# Reading a nanobody's interface with a DNA methyltransferase-like domain

The target is a Bacillales protein containing a methylated-DNA-[protein]-cysteine S-methyltransferase DNA binding domain. The site spans helices and neighbouring loops, mixing arginines with nonpolar and polar side chains.

Target sequence: MTPFTERVIQLIQNIPEGKVATYGQIASLAGSPRAARQVVRILHSMSKKYQLPWHRVINAQGKIGLKDEQSYYEQLMRLEAEGIAFGQHDWIDLEIFQWKTDKDRC

Starting binder, a 122-residue nanobody: QVQLVESGGGLVQPGGSLRLSCAASGFTVSSYLMTWVRQAPGKGPEWIADIFPWGFIDRDDSTKGRFTISRDNAKNTLYLQMTSLKPEDTALYYCTALDMGLPDGGGQDEYRGPGTQVTVSS

The two are predicted to dock like this:
Amino acid sequence: MTPFTERVIQLIQNIPEGKVATYGQIASLAGSPRAARQVVRILHSMSKKYQLPWHRVINAQGKIGLKDEQSYYEQLMRLEAEGIAFGQHDWIDLEIFQWKTDKDRC
Amino acid sequence: QVQLVESGGGLVQPGGSLRLSCAASGFTVSSYLMTWVRQAPGKGPEWIADIFPWGFIDRDDSTKGRFTISRDNAKNTLYLQMTSLKPEDTALYYCTALDMGLPDGGGQDEYRGPGTQVTVSS
Repeated sequence: MTPFTERVIQLIQNIPEGKVATYGQIASLAGSPRAARQVVRILHSMSKKYQLPWHRVINAQGKIGLKDEQSYYEQLMRLEAEGIAFGQHDWIDLEIFQWKTDKDRC
Repeated sequence: QVQLVESGGGLVQPGGSLRLSCAASGFTVSSYLMTWVRQAPGKGPEWIADIFPWGFIDRDDSTKGRFTISRDNAKNTLYLQMTSLKPEDTALYYCTALDMGLPDGGGQDEYRGPGTQVTVSS
């Protein structure tokens, strides 16, 4: 497992309940801001093994990124259970719900 | 059954243009993270560009002024428009598709096509 992969896993594990992070946010915090597709690969391959809170990762438009219908609604239900509010077309207000890390506070 | 088939490669002179196609079957291109990659002989794979299901595009800086990724959802096809081609662009170009359906680590791994050869002769 690469150091980047280890950092991504730990970052995702640390997303607080009731908050979300974007794919690009996780990639940037892990040290490779151009690696959002690798965050997707890690979520795809590692979520079951490491019991990752994959549902807390969404796209930068404030939308669930998964297109598979069953996975989409599973993510929506998990986020709702954690107190995420959805607007029209299942939009999530990142100003309210995006995880604010110490690195982002500068 | 998922299948990706690239086409549009060939021999082209420096400064020329090509449009590569990646025809997909067994899934909808707008539901997957679609990627163009190239690999020259004796080198590792080189990422070119992604298009995410929601339409966001991320591109490698070295080619972003010359190469443009796009998709046509009605034809279920991914494209790479290449311009101002150089001999260093000579490589096998292939597309990949990453399934984003993922509550339990389920779904398929990344799919890859066989690729199409692009040769830019100097």

Numbering is sequential along each chain, and CDR1 to CDR3 are the nanobody's variable loops. All structures and outcomes here are computed predictions, untested by experiment.

## The base of CDR3

Round 1. If T96R goes into the binder, is the complex more or less stable?

Result: About equally stable in the model, so the working design is unchanged. Binder Thr96 has no lasting contact with the target. Arginine here brings a positive charge near target Arg41, with no evident net cost or benefit.

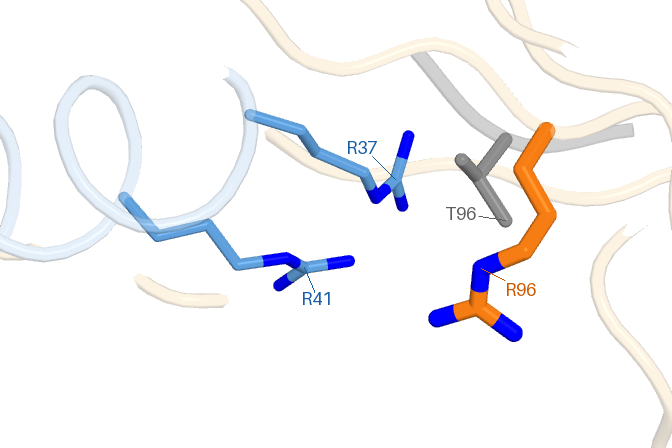
T96R near target Arg37 and Arg41, with the old side chain gray, the new one orange and target residues blue. These views use one predicted model apiece and draw its polar contacts as dashes; the discussion ignores those that don't recur across predictions.

Round 2. Could L98D cost the binder some of its grip?

Result: Yes, the predicted grip loosens sharply, and Leu98 stays. This binder leucine rests against target Val40 and Arg41, while the variant has no dependable docking position. Although aspartate could in principle pair with arginine, the spot seems to need nonpolar contact.

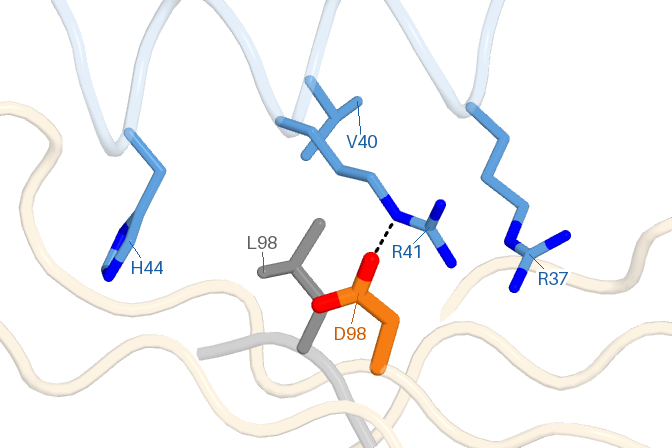
L98D with target Arg37, Val40, Arg41 and His44.

## CDR3 and the neighbouring loops

Round 3. Claim: W54H/G106L binds better than the working design. Agree or disagree?

Result: Disagree; it is predicted to bind far worse and is dropped. Binder Trp54 in CDR2 lies against target Tyr23, Asn59 and Gln61, while Gly106 in CDR3 only grazes target His44. The variant cannot be placed reliably. Histidine may be too small to cover the tryptophan's patch, but either mutation could be responsible.

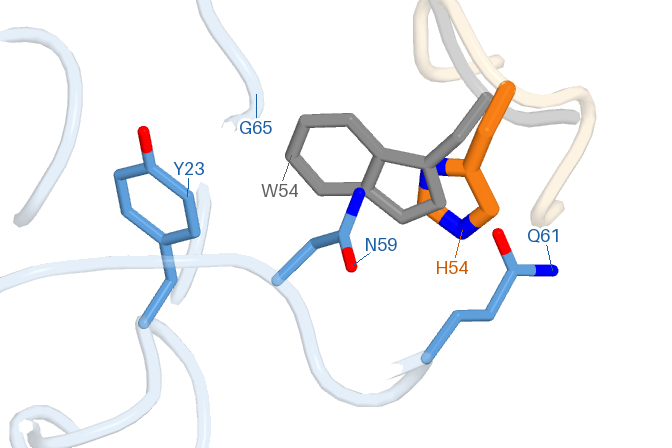
W54H with target Tyr23, Asn59, Gln61 and Gly65.

Round 4. Does L33Y/D104Q sacrifice binding strength?

Result: Yes, much of the predicted strength goes, and neither mutation is kept. Binder Leu33 in CDR1 meets target Arg37 and Val40, whereas Asp104 in CDR3 has no consistent partner. Crowding by the larger tyrosine is plausible, though the variant's placement is too uncertain to show it.

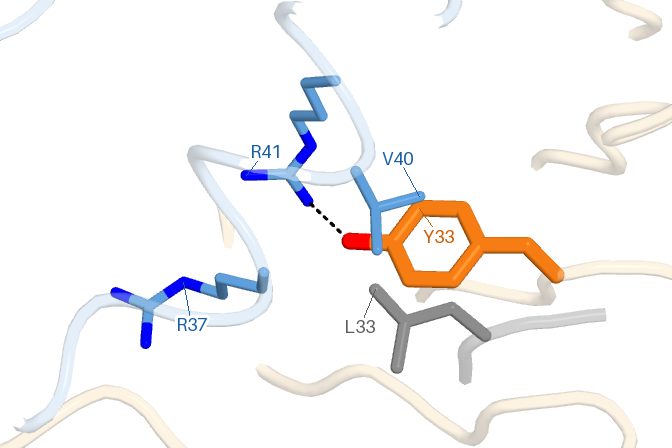
L33Y beside target Arg37, Val40 and Arg41.

Round 5. Does W54V/L102P help or hurt?

Result: It hurts predicted binding badly and is set aside. No clear binding arrangement emerges. Valine removes the broad ring of binder Trp54, and proline may distort CDR3 where Leu102 skims target residues including Leu43, Ser47 and Ser71. The two effects cannot be separated.

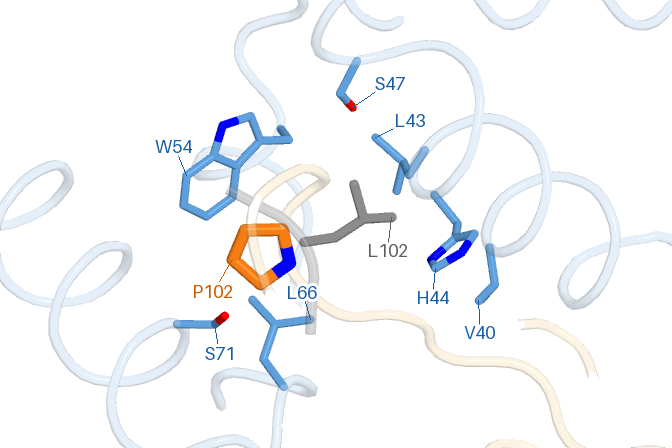
L102P among target Leu43, His44, Ser47, Trp54 and Ser71.

Round 6. With L102M/D109H in the binder, is the complex more or less stable?

Result: More stable, by prediction, and this becomes the working design. Both CDR3 positions go from glancing to solid contact. Met102 settles against the target's own Trp54, Ser71 and Glu74, with a backbone hydrogen bond to Ser71, and His109 leans on target His44. Binder Pro103 and Asp104 also reach target Leu66 and Lys48, respectively. Flexible methionine may fit better than branched leucine, but neither mutation is tested alone.

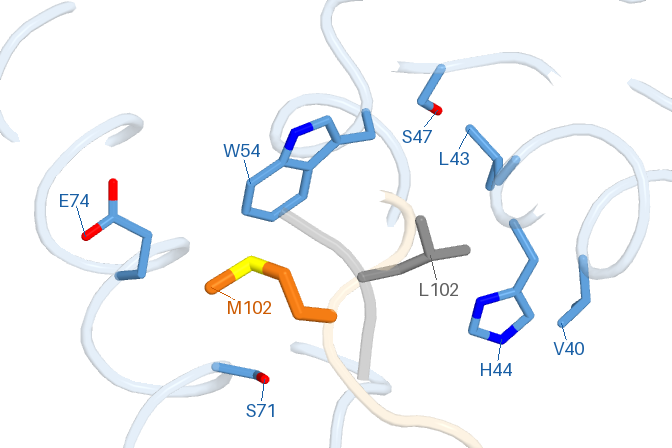
L102M with target His44, Trp54, Ser71 and Glu74.

## Around the target's arginines

Round 7. Could S31T/T35R weaken the binder's hold?

Result: Yes, the modelled hold is far weaker, so the pair is discarded. In CDR1, Ser31 lightly brushes target Lys67, and Thr35 brushes target Arg37. The variant has no trustworthy placement. A long, positive side chain near Arg37 could cause crowding and repulsion, although S31T may contribute.

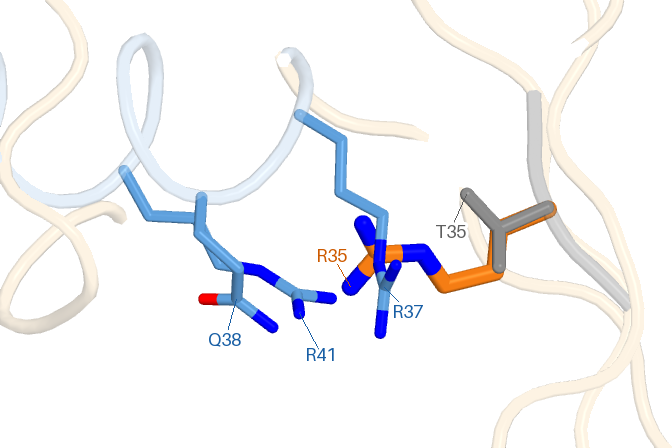
T35R near target Arg37, Gln38 and Arg41.

Round 8. Claim: D58L improves on the working design. Agree or disagree?

Result: Disagree; computed binding is far worse, and Asp58 stays. This CDR2 aspartate lies against target Arg34 and forms a salt bridge with it. Leucine cannot pair with that charge, which may explain why the variant finds no convincing fit.

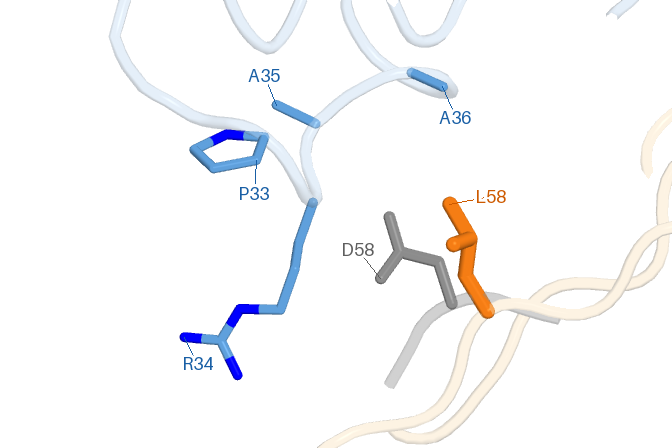
D58L with target Pro33, Arg34, Ala35 and Ala36.

Round 9. Does L33Y/L98D give up binding strength?

Result: Yes, the predicted loss is large, and the working design stands. Binder Leu33 contacts target Arg37, and binder Leu98 contacts Val40 and Arg41. With both replaced, the docking is uncertain. L98D was very damaging alone and could account for this, so little is learned about tyrosine.

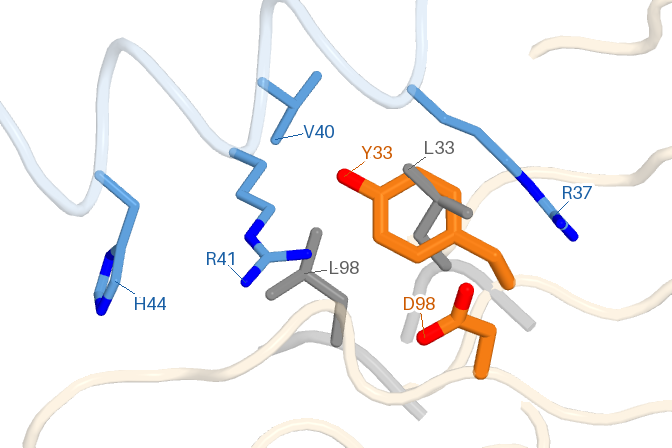
L33Y/L98D facing target Arg37, Val40, Arg41 and His44.

## Around target Tyr23, Ala36 and Val40

Round 10. Does M100L help or hurt?

Result: It hurts predicted binding, so Met100 remains. This CDR3 methionine touches target Tyr23 and Val40, and its backbone hydrogen-bonds to that of Lys67. Leucine keeps only the Val40 contact, and binder Pro103 loses target Leu66. Being nonpolar is apparently not enough: methionine's reach and unbranched shape seem to matter.

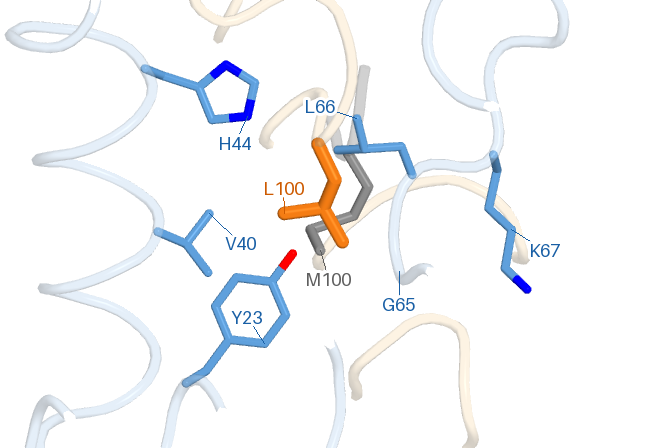
M100L among target Tyr23, Val40, Leu66 and Lys67.

Round 11. If the binder takes F52L/L98F, is the complex more or less stable?

Result: Less stable in the model, and the pair is dropped. Phe52 in CDR2 sits against target Ala36, which leucine scarcely reaches. In CDR3, Phe98 keeps target Val40 and Arg41 and adds His44, but binder Asp99 loses its backbone hydrogen bond to His44. The cost may come from too little bulk at one position, too much at the other, or both.

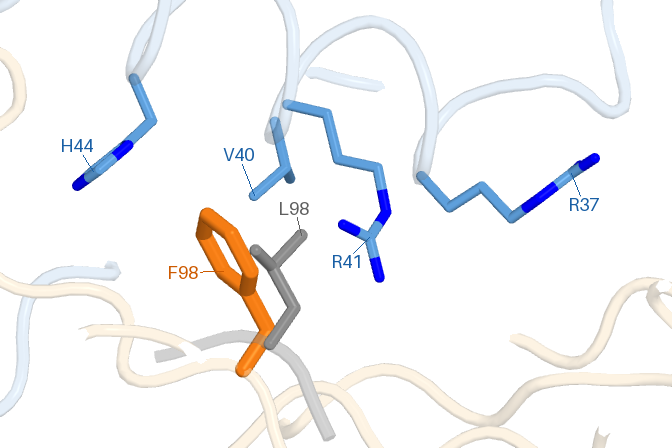
L98F with target Arg37, Val40, Arg41 and His44.

Round 12. Could F52E cost the binder some grip?

Result: Yes, the predicted grip loosens, and Phe52 is retained. Glutamate trades the contact with target Ala36 for a hydrogen bond to target Asn59. Other links appear, including a salt bridge from binder Asp60 to target Arg34. However, binder Trp54 leaves target Tyr23 and Asn59, and binder Asp50 no longer nestles against target Arg37. The new contacts apparently do not repay the lost fit.

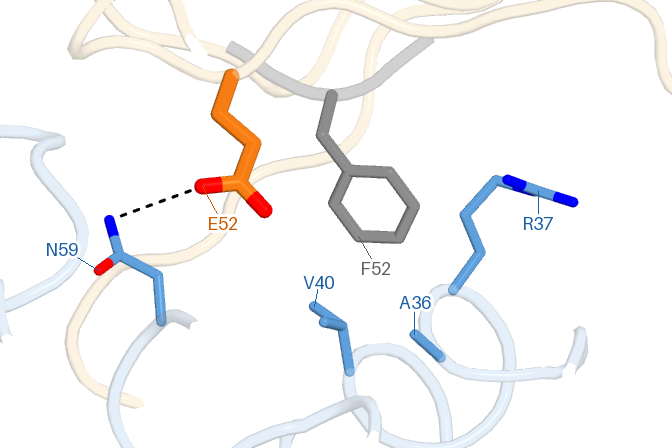
F52E near target Ala36, Arg37, Val40 and Asn59.

Round 13. Claim: M100W/H109K is a better binder than the working design. Agree or disagree?

Result: Disagree; it is expected to bind far worse and is not kept. The mutations replace binder Met100, beside target Tyr23 and Val40, and binder His109, beside target His44. Tryptophan may be too bulky, and lysine may be a poor substitute for a ring. Without a reliable model of the complex, the cause remains open.

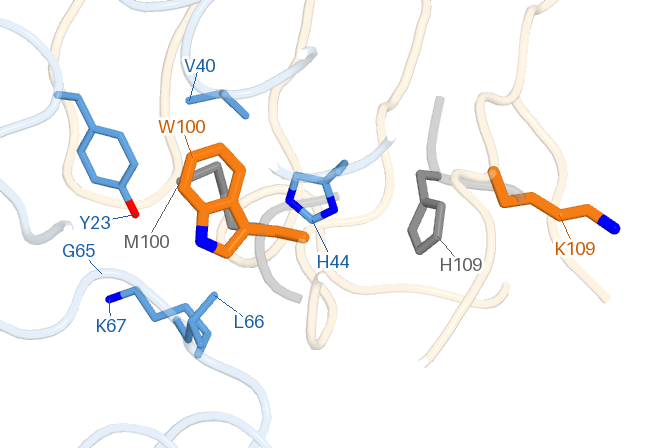
M100W/H109K with target Tyr23, Val40, His44 and Lys67.

## Backbone contacts and the target's Asp68 loop

Round 14. Does R59W/D99K sacrifice binding strength?

Result: No, predicted strength improves greatly, and both mutations enter the working design. Position 59 in CDR2 keeps its backbone hydrogen bond to target Arg34, as does position 99 in CDR3 to target His44. Binder Trp54, Met100 and Pro103 gain contacts with target Gly65, Lys67 and Ser47, respectively, while binder Pro103 loses Leu66 and Asp104 loses Lys48.

These shifts do not clearly explain so large a gain. Removing a positive charge near target Arg34 could help, as could replacing a negative charge with a positive one near target Asp68.

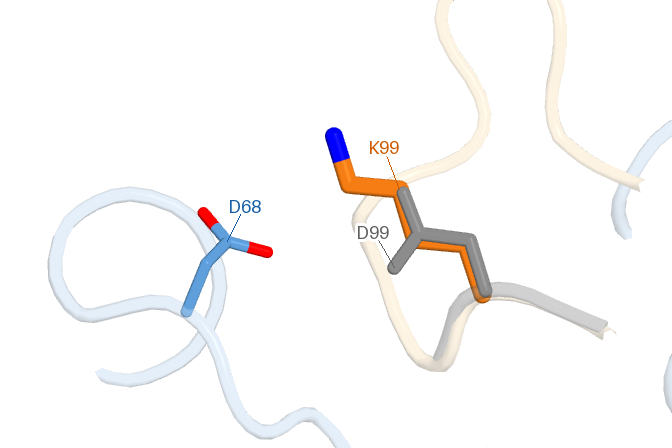
D99K with target Asp68.

Round 15. Does G101S help or hurt?

Result: It helps predicted binding and joins the working design. Gly101 in CDR3 makes only faint contact with target His44, Leu66, Asp68 and Ser71. Serine rests against Asp68, and binder Met100 gains a hydrogen bond between its backbone and that of Asp68. The small side chain may fill a gap and steady the two loops together.

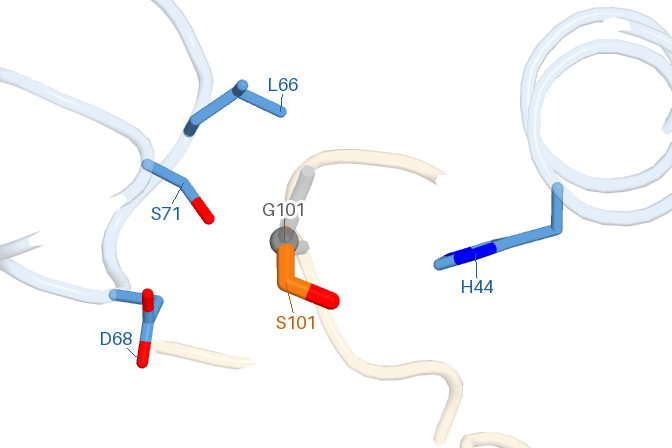
G101S among target His44, Leu66, Asp68 and Ser71.

## Across from target Val40

Round 16. If L33V/E110T goes in, is the complex more or less stable?

Result: About equally stable by prediction, so the working design stays. In CDR1, the shorter Val33 keeps target Arg37 but loses Val40. In CDR3, Thr110 gives up the salt bridge to target Arg41. Nearby, binder Leu98 trades target His44 for Arg41, Met100 gains target Tyr23 and Gly65, and Ser101 loses target Asp68. Gains and losses may roughly cancel.

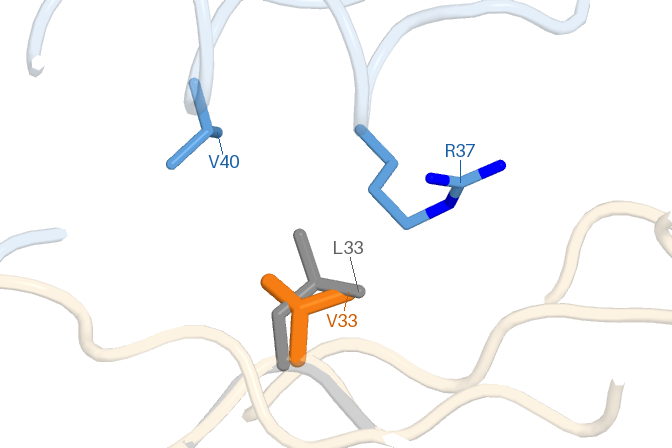
L33V beside target Arg37 and Val40.

Round 17. Could L98R loosen the binder's grip?

Result: Yes, the computed grip loosens greatly, and Leu98 stays. The leucine lies against target Val40 and His44. With arginine, the binder shifts, and Arg98 instead forms a salt bridge with target Asp102 while pressing against the like-charged target Arg105. The backbone hydrogen bonds to target Arg34 and His44 disappear. Together with L98D, this suggests that neither charge suits the position.

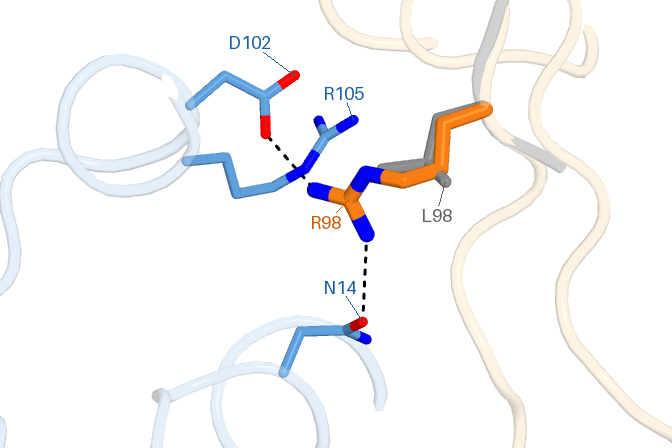
L98R with target Asn14, Asp102 and Arg105.

Round 18. Claim: W54D/M100L binds better than the working design. Agree or disagree?

Result: Disagree; predicted binding is far worse, and the pair is dropped. Binder Asp54 keeps target Gln61 but loses Tyr23, Asn59 and Gly65. Binder Leu100 touches target Gly65 and Leu66 but loses Val40 and the backbone bond to Asp68. M100L already hurt alone, and removing the tryptophan ring probably adds to the damage.

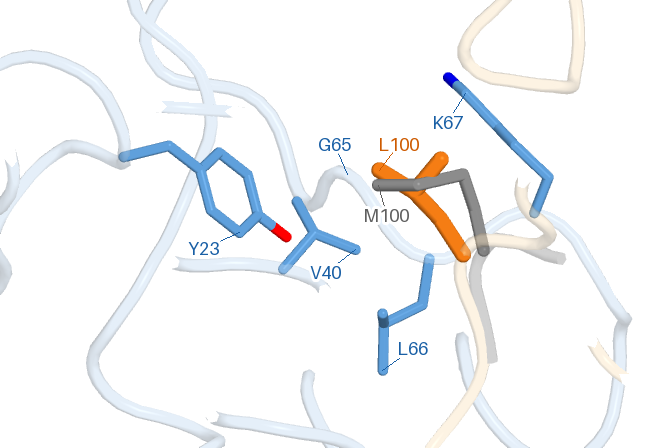
M100L with target Tyr23, Val40, Gly65, Leu66 and Lys67.

## The whole interface

The best design carries R59W/D99K/G101S/L102M/D109H. It is predicted to bind far better than the start, and its interface is modelled with confidence.

Final sequence: QVQLVESGGGLVQPGGSLRLSCAASGFTVSSYLMTWVRQAPGKGPEWIADIFPWGFIDWDDSTKGRFTISRDNAKNTLYLQMTSLKPEDTALYYCTALKMSMPDGGGQHEYRGPGTQVTVSS

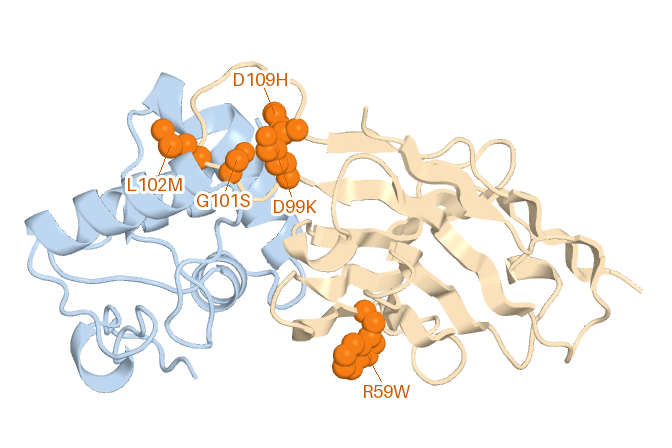
The final complex, with the target pale blue, the binder pale orange and side chains that differ from the start as orange spheres.

At the centre of the site, the predictions favor nonpolar side chains of particular shapes: binder Leu98 against target Val40 and His44, Met100 reaching from target Val40 to Lys67, and Phe52 on target Ala36. They also favor a broad ring at binder position 54, over target Tyr23, Asn59 and Gln61, although every replacement there comes with a second mutation.

Along CDR3, they favor a small serine at 101 beside target Asp68, with the backbone bonds to target His44, Lys67 and Asp68 intact. Binder Met102 with His109, and Trp59 with Lys99, are supported only as pairs. Acidic binder residues face the target's arginines: Asp50 meets Arg37, while Asp58 and Asp61 meet Arg34. The bridge from binder Glu110 to target Arg41 appears dispensable, at least alongside L33V.

In the binder, the predictions argue against either charge at 98, glutamate at 52, and leucine at 58 or 100. Paired mutations also suggest, less firmly, avoiding extra bulk at 33, 35 and 100.